# Substitutions in a nanobody against a bacterial DUF971 domain-containing protein

Target, the DUF971 protein: MTLGKSKTPVIKSLHEVGSYAVGVQWSDGHDSIYPLENLRRFCPCDSCRGNVQGELPQASKRLRQFSRLGAQGVFLGWGDGHETLYTTHQLRELCRCAYCVTEPERPITGG

Starting nanobody: QWQLVESGGGLVQAGGSLRLSCTASGFTGHIIVTGWYRQTAGNEREWVAFISKRGGTRYADSVKGRFTISRDNAKNTVYLQMNSLKPEDTAVYYCAAYLIPPGSLSDYAELYWGQGTPVTVSS

Backbone model:
């Protein structure tokens, strides 16, 4: 079996959505909205490992900084001093836009 | 006046190792993310790795498991340890520094580049 590679879309813009989320416009026309709590709970750092459990203090879920790191990543700085680095691929995998949730990719095992 | 100075590039046989260094000086703000990029002639710069001020790391898939980014805060230096080198790793390697002011909710960080250090991996 040969796994095909598809290009990961790049981030065209990163912006606040209210006080509780970050919005991302992608090069392929998707628009993602990520609740801040989800971005914190799925932080892929060695301490968090994409699975932060339990109650989070408000400072842990408050965003102090964000920025694109070129076309390849996003930096998030939290109110408690924690840092989150997502690659574009990791962030795209978290997308729950209507397009992503209504038309999932085919299961590999279905073939 | 700020500087990012790369060193450690050179010629190495396939399967070999090199360690690149990037030393920062003279910045008026704090570098919060340092990255390595590489470039072959006629192509755009390709991202290789990021390291944050607190030591979080991310890697491009093409180098994961072979390259390790690390930092020495006392020396203001970031390293890229490159093991199991392949001819396709041949490139000019550039250090990049991202400065993001505290409390900024900005789409862009200020981005600064080093001069580049060439790496050639022979078969």
């Amino acid at each position: 079996m040969t796994l095909g590679k598809s290009k990961t879309p790049v981030i065209k813009s990163l912006h606040e959505v209210g006080s509780y989320a970050v919005g991302v416009q992608w090069s392929d026309g998707h628009d993602s909205i990520y609740p801040l709590e989800n971005l914190r709970r799925f932080c892929p750092c060695d301490s968090c490992r994409g699975n932060v459990q339990g109650e989070l203090p408000q400072a842990s879920k408050r965003l102090r900084q964000f920025s694109r790191l070129g076309a390849q990543g996003v930096f998030l700085g939290w109110g408690d001093g924690h840092e989150t680095l997502y690659t574009t691929h990791q962030l795209r995998e978290l997308c729950r836009c209507a397009y992503c949730v209504t038309e999932p990719e085919r299961p590999i095992t279905g073939g | 006046q700020w500087q990012l100075v790369e060193s450690g590039g050179g010629l190495v046989q396939a399967g070999g190792s090199l360690r690149l260094s990037c030393t920062a000086s003279g910045f008026t703000g704090h570098i919060i993310v340092t990255g390595w990029y590489r470039q072959t002639a006629g192509n755009e710069r390709e991202w290789v790795a990021f390291i944050s001020k607190r030591g979080g790391t991310r890697y491009a898939d093409s180098v994961k498991g072979r390259f390790t980014i690390s930092r020495d805060n006392a020396k203001n230096t970031v390293y890229l340890q490159m093991n199991s080198l392949k001819p396709e790793d041949t490139a000019v390697y550039y250090c990049a520094a991202y400065l993001i002011p505290p409390g900024s909710l900005s789409d862009y960080a200020e981005l600064y580049w080093g001069q580049g250090t060439p790496v050639t991996v022979s078969s």

The site lies mostly on target strands, where hydrophobic L69, F75 and L85 are accompanied by polar Q65, Q72 and T87 and charged R68 and E83. Numbering is sequential along each chain, with no antibody scheme, and residues belong to the binder unless assigned to the target. All structures and binding effects are computed and would need confirming by experiment. Each mutant is compared with the parent sequence, the best design so far.

1. G56->A alters a CDR2 glycine that grazes target L85. The mutant is a predicted improvement and becomes the parent sequence. A56 packs against that leucine, suggesting that the added methyl supplies useful hydrophobic contact.

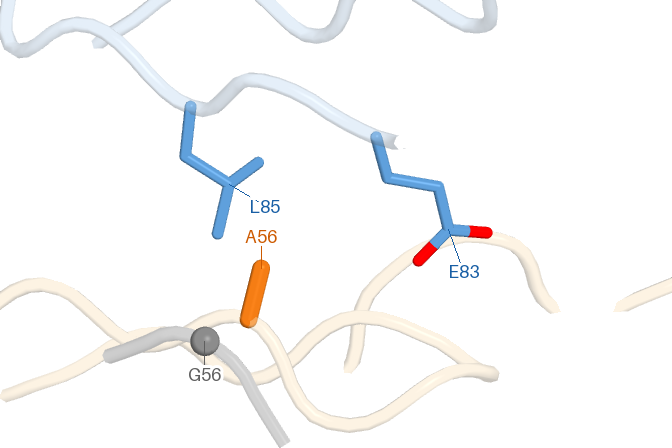
G56->A beside target E83 and L85, with the old residue gray, the new one orange and the target blue. Only one of the repeated predictions is pictured each time, with dashes for its possible hydrogen bonds; some don't hold up in repeat predictions, and the text doesn't count them.

2. V33->R replaces a CDR1 valine resting on target L69 and F75, and L105->K a CDR3 leucine without a steady partner. Predicted binding is far weaker. No reliable pose emerges, but burying arginine's charge against hydrophobic residues is a plausible cause.

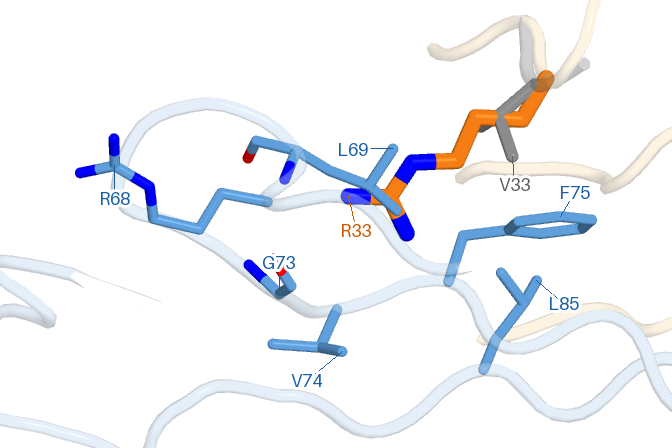
V33->R, overlaid on the parent pose, near target L69, F75 and L85.

3. V33->I enlarges the same valine against target L69 and F75. Computed affinity stays about where it was, and valine is retained. Isoleucine keeps both contacts in a shifted pose, so extra hydrophobic bulk seems tolerated without benefit.

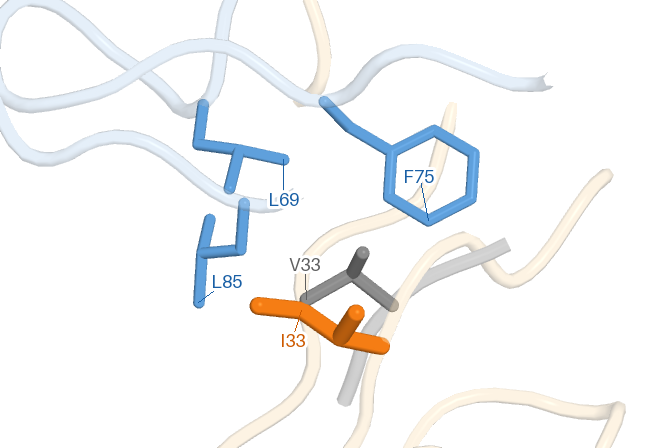
V33->I beside target L69, F75 and L85.

4. R58->Q replaces a CDR2 arginine that contacts target P44 and L85 and hydrogen-bonds to target Q90, while L105->R replaces the unengaged leucine. The pair is a modelled improvement and is carried forward. Q58 packs against target L85 and T87 and hydrogen-bonds to target Q90 and the L85 backbone. R105 finds no steady partner, so glutamine's fit may explain the gain, though neither substitution is tested alone.

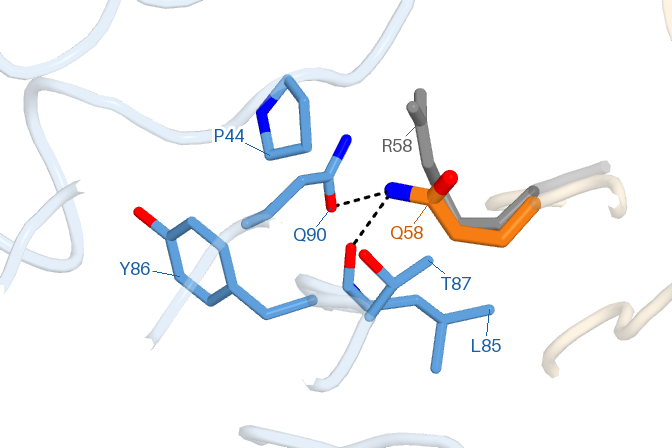
R58->Q among target P44, L85, T87 and Q90.

5. S52->W replaces a CDR2 serine that touches target F75 and hydrogen-bonds to target E83; A109->T alters a CDR3 alanine brushing target S67. Binding is predicted to be much weaker. The pose is uncertain, but tryptophan may be too large for the serine's space.

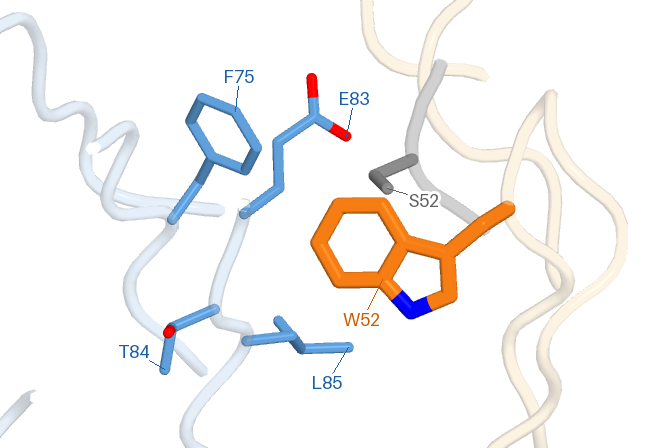
S52->W near target F75, E83 and L85.

6. Y98->P and Y108->F replace CDR3 tyrosines, the first lying against target L69 and the second skimming target S67. Expected affinity falls. P98 scarcely reaches the leucine, and F108 remains peripheral. Lost aromatic packing or proline's backbone constraint may outweigh new salt bridges from R105 and D107 to target E16 and R68.

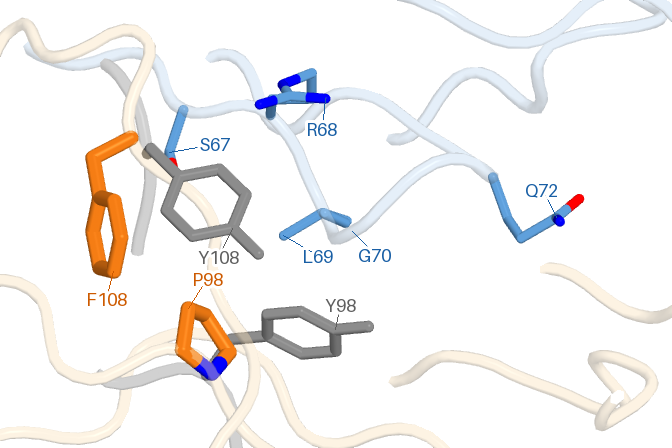
Y98->P and Y108->F near target S67, R68 and L69.

7. Q58->E puts a charge where glutamine hydrogen-bonds to target L85 and Q90, and Y108->I replaces the tyrosine skimming target S67. The prediction is a regression. I108 packs against target R68, but E58 loses the bond to the target L85 backbone, probably because glutamate lacks the amide's hydrogen donor. That loss may contribute to the decline.

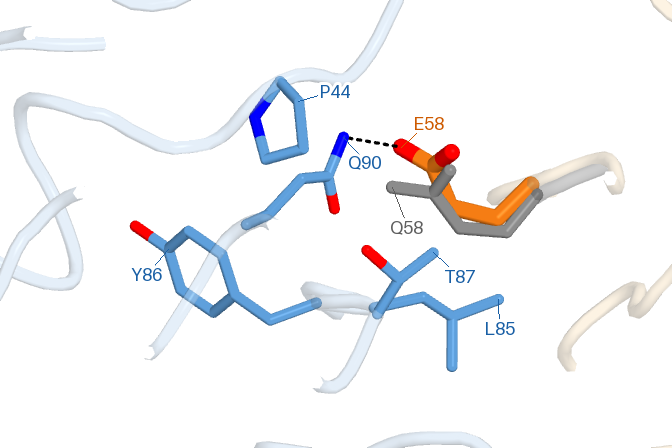
Q58->E beside target L85, T87 and Q90.

8. K53->S shortens a CDR2 residue whose backbone hydrogen-bonds to target E83. Modelled binding is about the same, and lysine stays. Serine preserves that bond and adds one from its hydroxyl, which may merely repay the cost of displacing water.

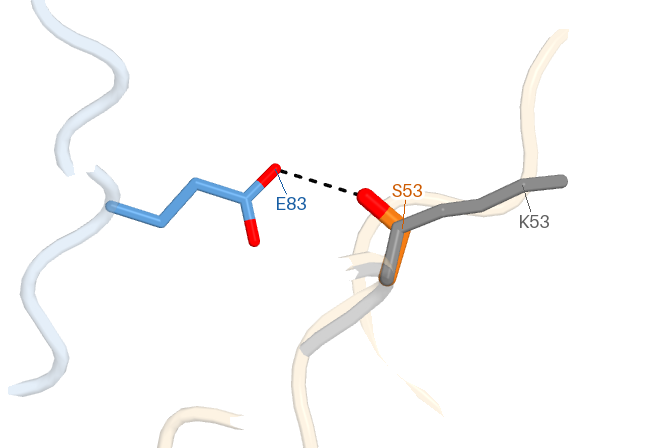
K53->S beside target E83.

9. In CDR2, F50->E removes a ring packed against target L69 and Q72, and G55->I replaces a glycine grazing target E83. Predicted affinity falls sharply. The pose shifts, E50 meets target M1, and V33 leaves target L69 and F75. Losing the ring, the glycine's flexibility, or both could unseat the binder.

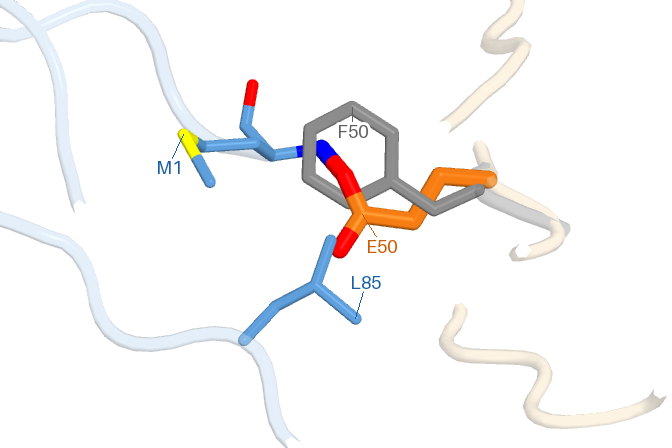
F50->E near target M1 and L85, with the parent overlaid on the mutant pose.

10. S106->T adds a methyl to a CDR3 serine lightly touching target F66. The computed result is essentially unchanged, so serine stays. Threonine only brushes target F66 and S67, which probably explains the indifference.

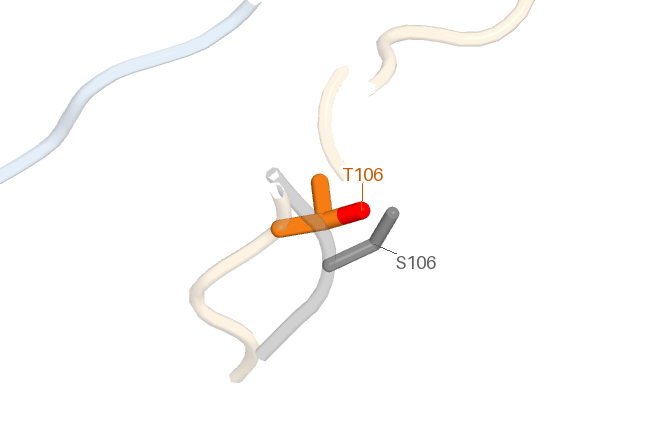
S106->T, with no target residue close enough to draw.

11. S106->T, at that same light contact, now accompanies D107->G, which removes a CDR3 side chain resting on target F66. Expected binding is about the same, and neither is kept. Both new residues only graze the target; a salt bridge from R105 to target E16 may offset the lost packing.

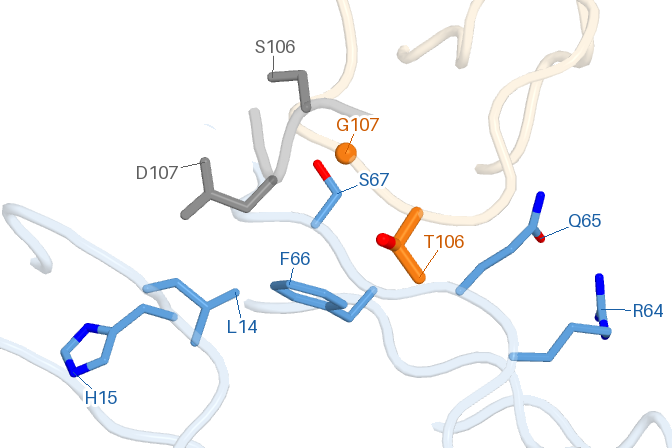
S106->T and D107->G near target Q65, F66 and S67.

12. I32->S in CDR1 and A56->N introduce polar groups at contacts with target F75 and L85, respectively. Modelled affinity holds roughly level, and the parent sequence stands. S32 still meets target F75, while N56 contacts target C45 and hydrogen-bonds to the target E83 backbone, perhaps an even exchange.

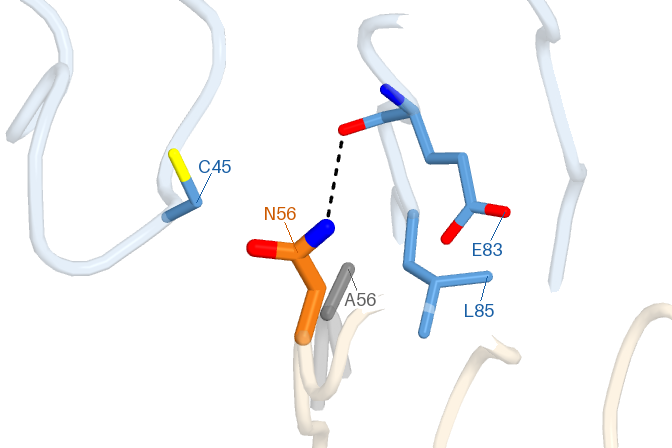
A56->N among target C45, E83 and L85.

13. D107->G again removes the aspartate on target F66, this time with L111->P at a CDR3 position lacking steady contact. The mutant is a predicted improvement and becomes the parent sequence. G107 forms a backbone-to-backbone hydrogen bond with target F66, and R105 engages target E16 and the target L63 backbone. P111 has no steady partner, but since G107 brings no gain in mutant 11, proline may help shape the loop.

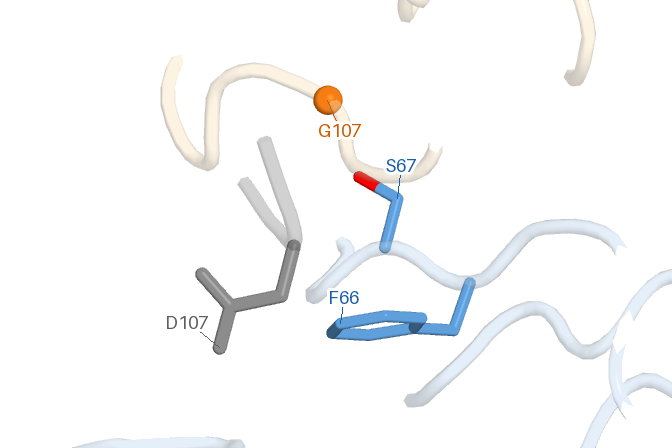
D107->G beside target F66 and S67, with the parent overlaid on the mutant pose.

14. I51->P in CDR2 and Y108->D alter marginal contacts, the former with target L85 and the latter with target S67 and R68. Computed binding is far weaker. D108 forms a salt bridge with target R68, but the pose shifts and S52 loses its hold on target E83 and L85. Proline, lacking a backbone NH, may distort CDR2.

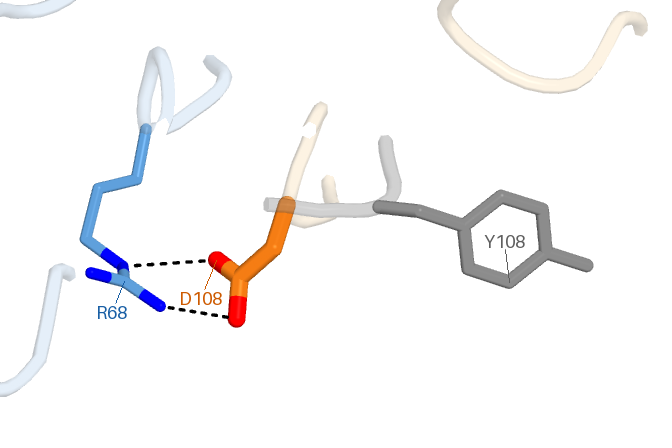
Y108->D beside target R68.

15. I32->E and V33->N replace the CDR1 residues covering target F75, with the valine also touching target L69. Predicted affinity falls. In a shifted pose, E32 has no steady contact and N33 hardly reaches target F75, suggesting that this polar pair suits the hydrophobic patch poorly.

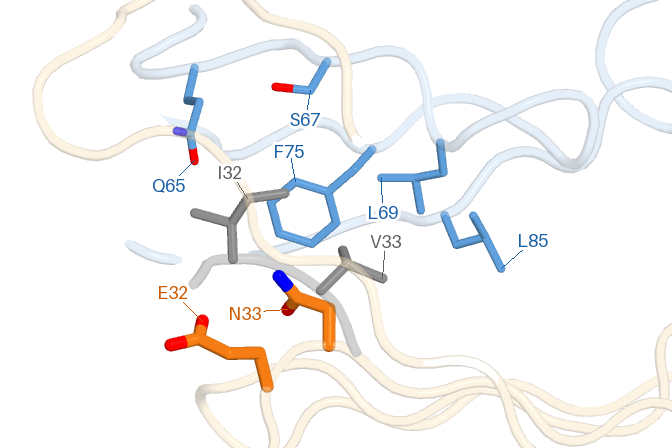
I32->E and V33->N near target L69 and F75.

16. S106->E and G107->D replace a serine packed against target F66 and a glycine bonded to its backbone. The model indicates a regression. D107 reaches target S13, L14 and R68, the last through a salt bridge, but the backbone bonds from positions 105 and 107 to target F66 disappear. That pairing may be worth more than the new contacts.

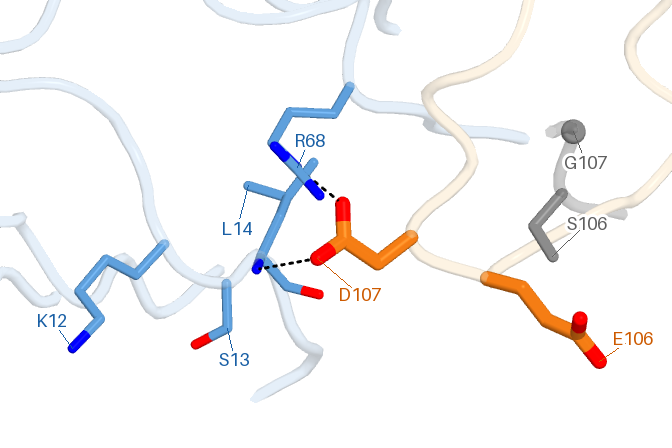
S106->E and G107->D near target S13, L14 and R68, with the parent overlaid on the mutant pose.

Mutant 13 is the best design overall, predicted to bind far better than the start. It carries G56->A, R58->Q, L105->R, D107->G and L111->P.

Final sequence: QWQLVESGGGLVQAGGSLRLSCTASGFTGHIIVTGWYRQTAGNEREWVAFISKRGATQYADSVKGRFTISRDNAKNTVYLQMNSLKPEDTAVYYCAAYLIPPGSRSGYAEPYWGQGTPVTVSS

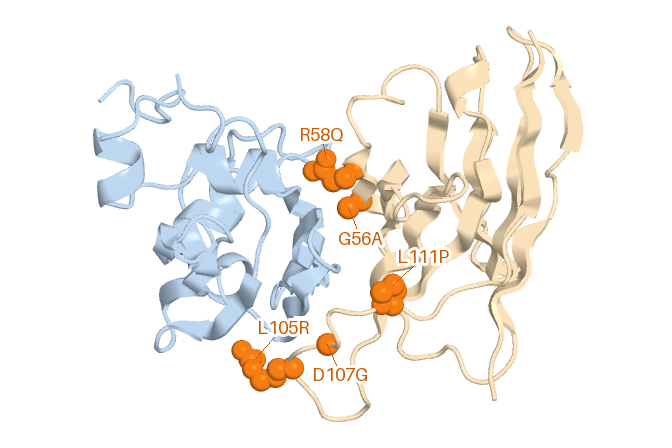
The final complex, with the target pale blue, the binder pale orange and the substituted side chains as orange spheres.

The predictions favor hydrophobic cover for target L69 and F75, supplied by I32, valine or isoleucine at 33, and the rings of F50 and Y98, with framework Y37 and W47 against target Q72. Around target E83 and L85, they favor a small hydrogen-bonding residue at 52, alanine over glycine at 56, and a neutral amide at 58. In CDR3, they favor R105, G107 and P111 together, in a loop that pairs with the target F66 backbone and offers a positive charge to target E16. Of the retained substitutions, only G56->A shows its predicted benefit in isolation.

The paired mutants argue against charge at 33 or 50, a polar pair at 32 and 33, bulk at 52, proline at 51 or 98, and an acidic pair at 106 and 107. A new salt bridge is not expected to rescue a design that gives up central packing or backbone pairing.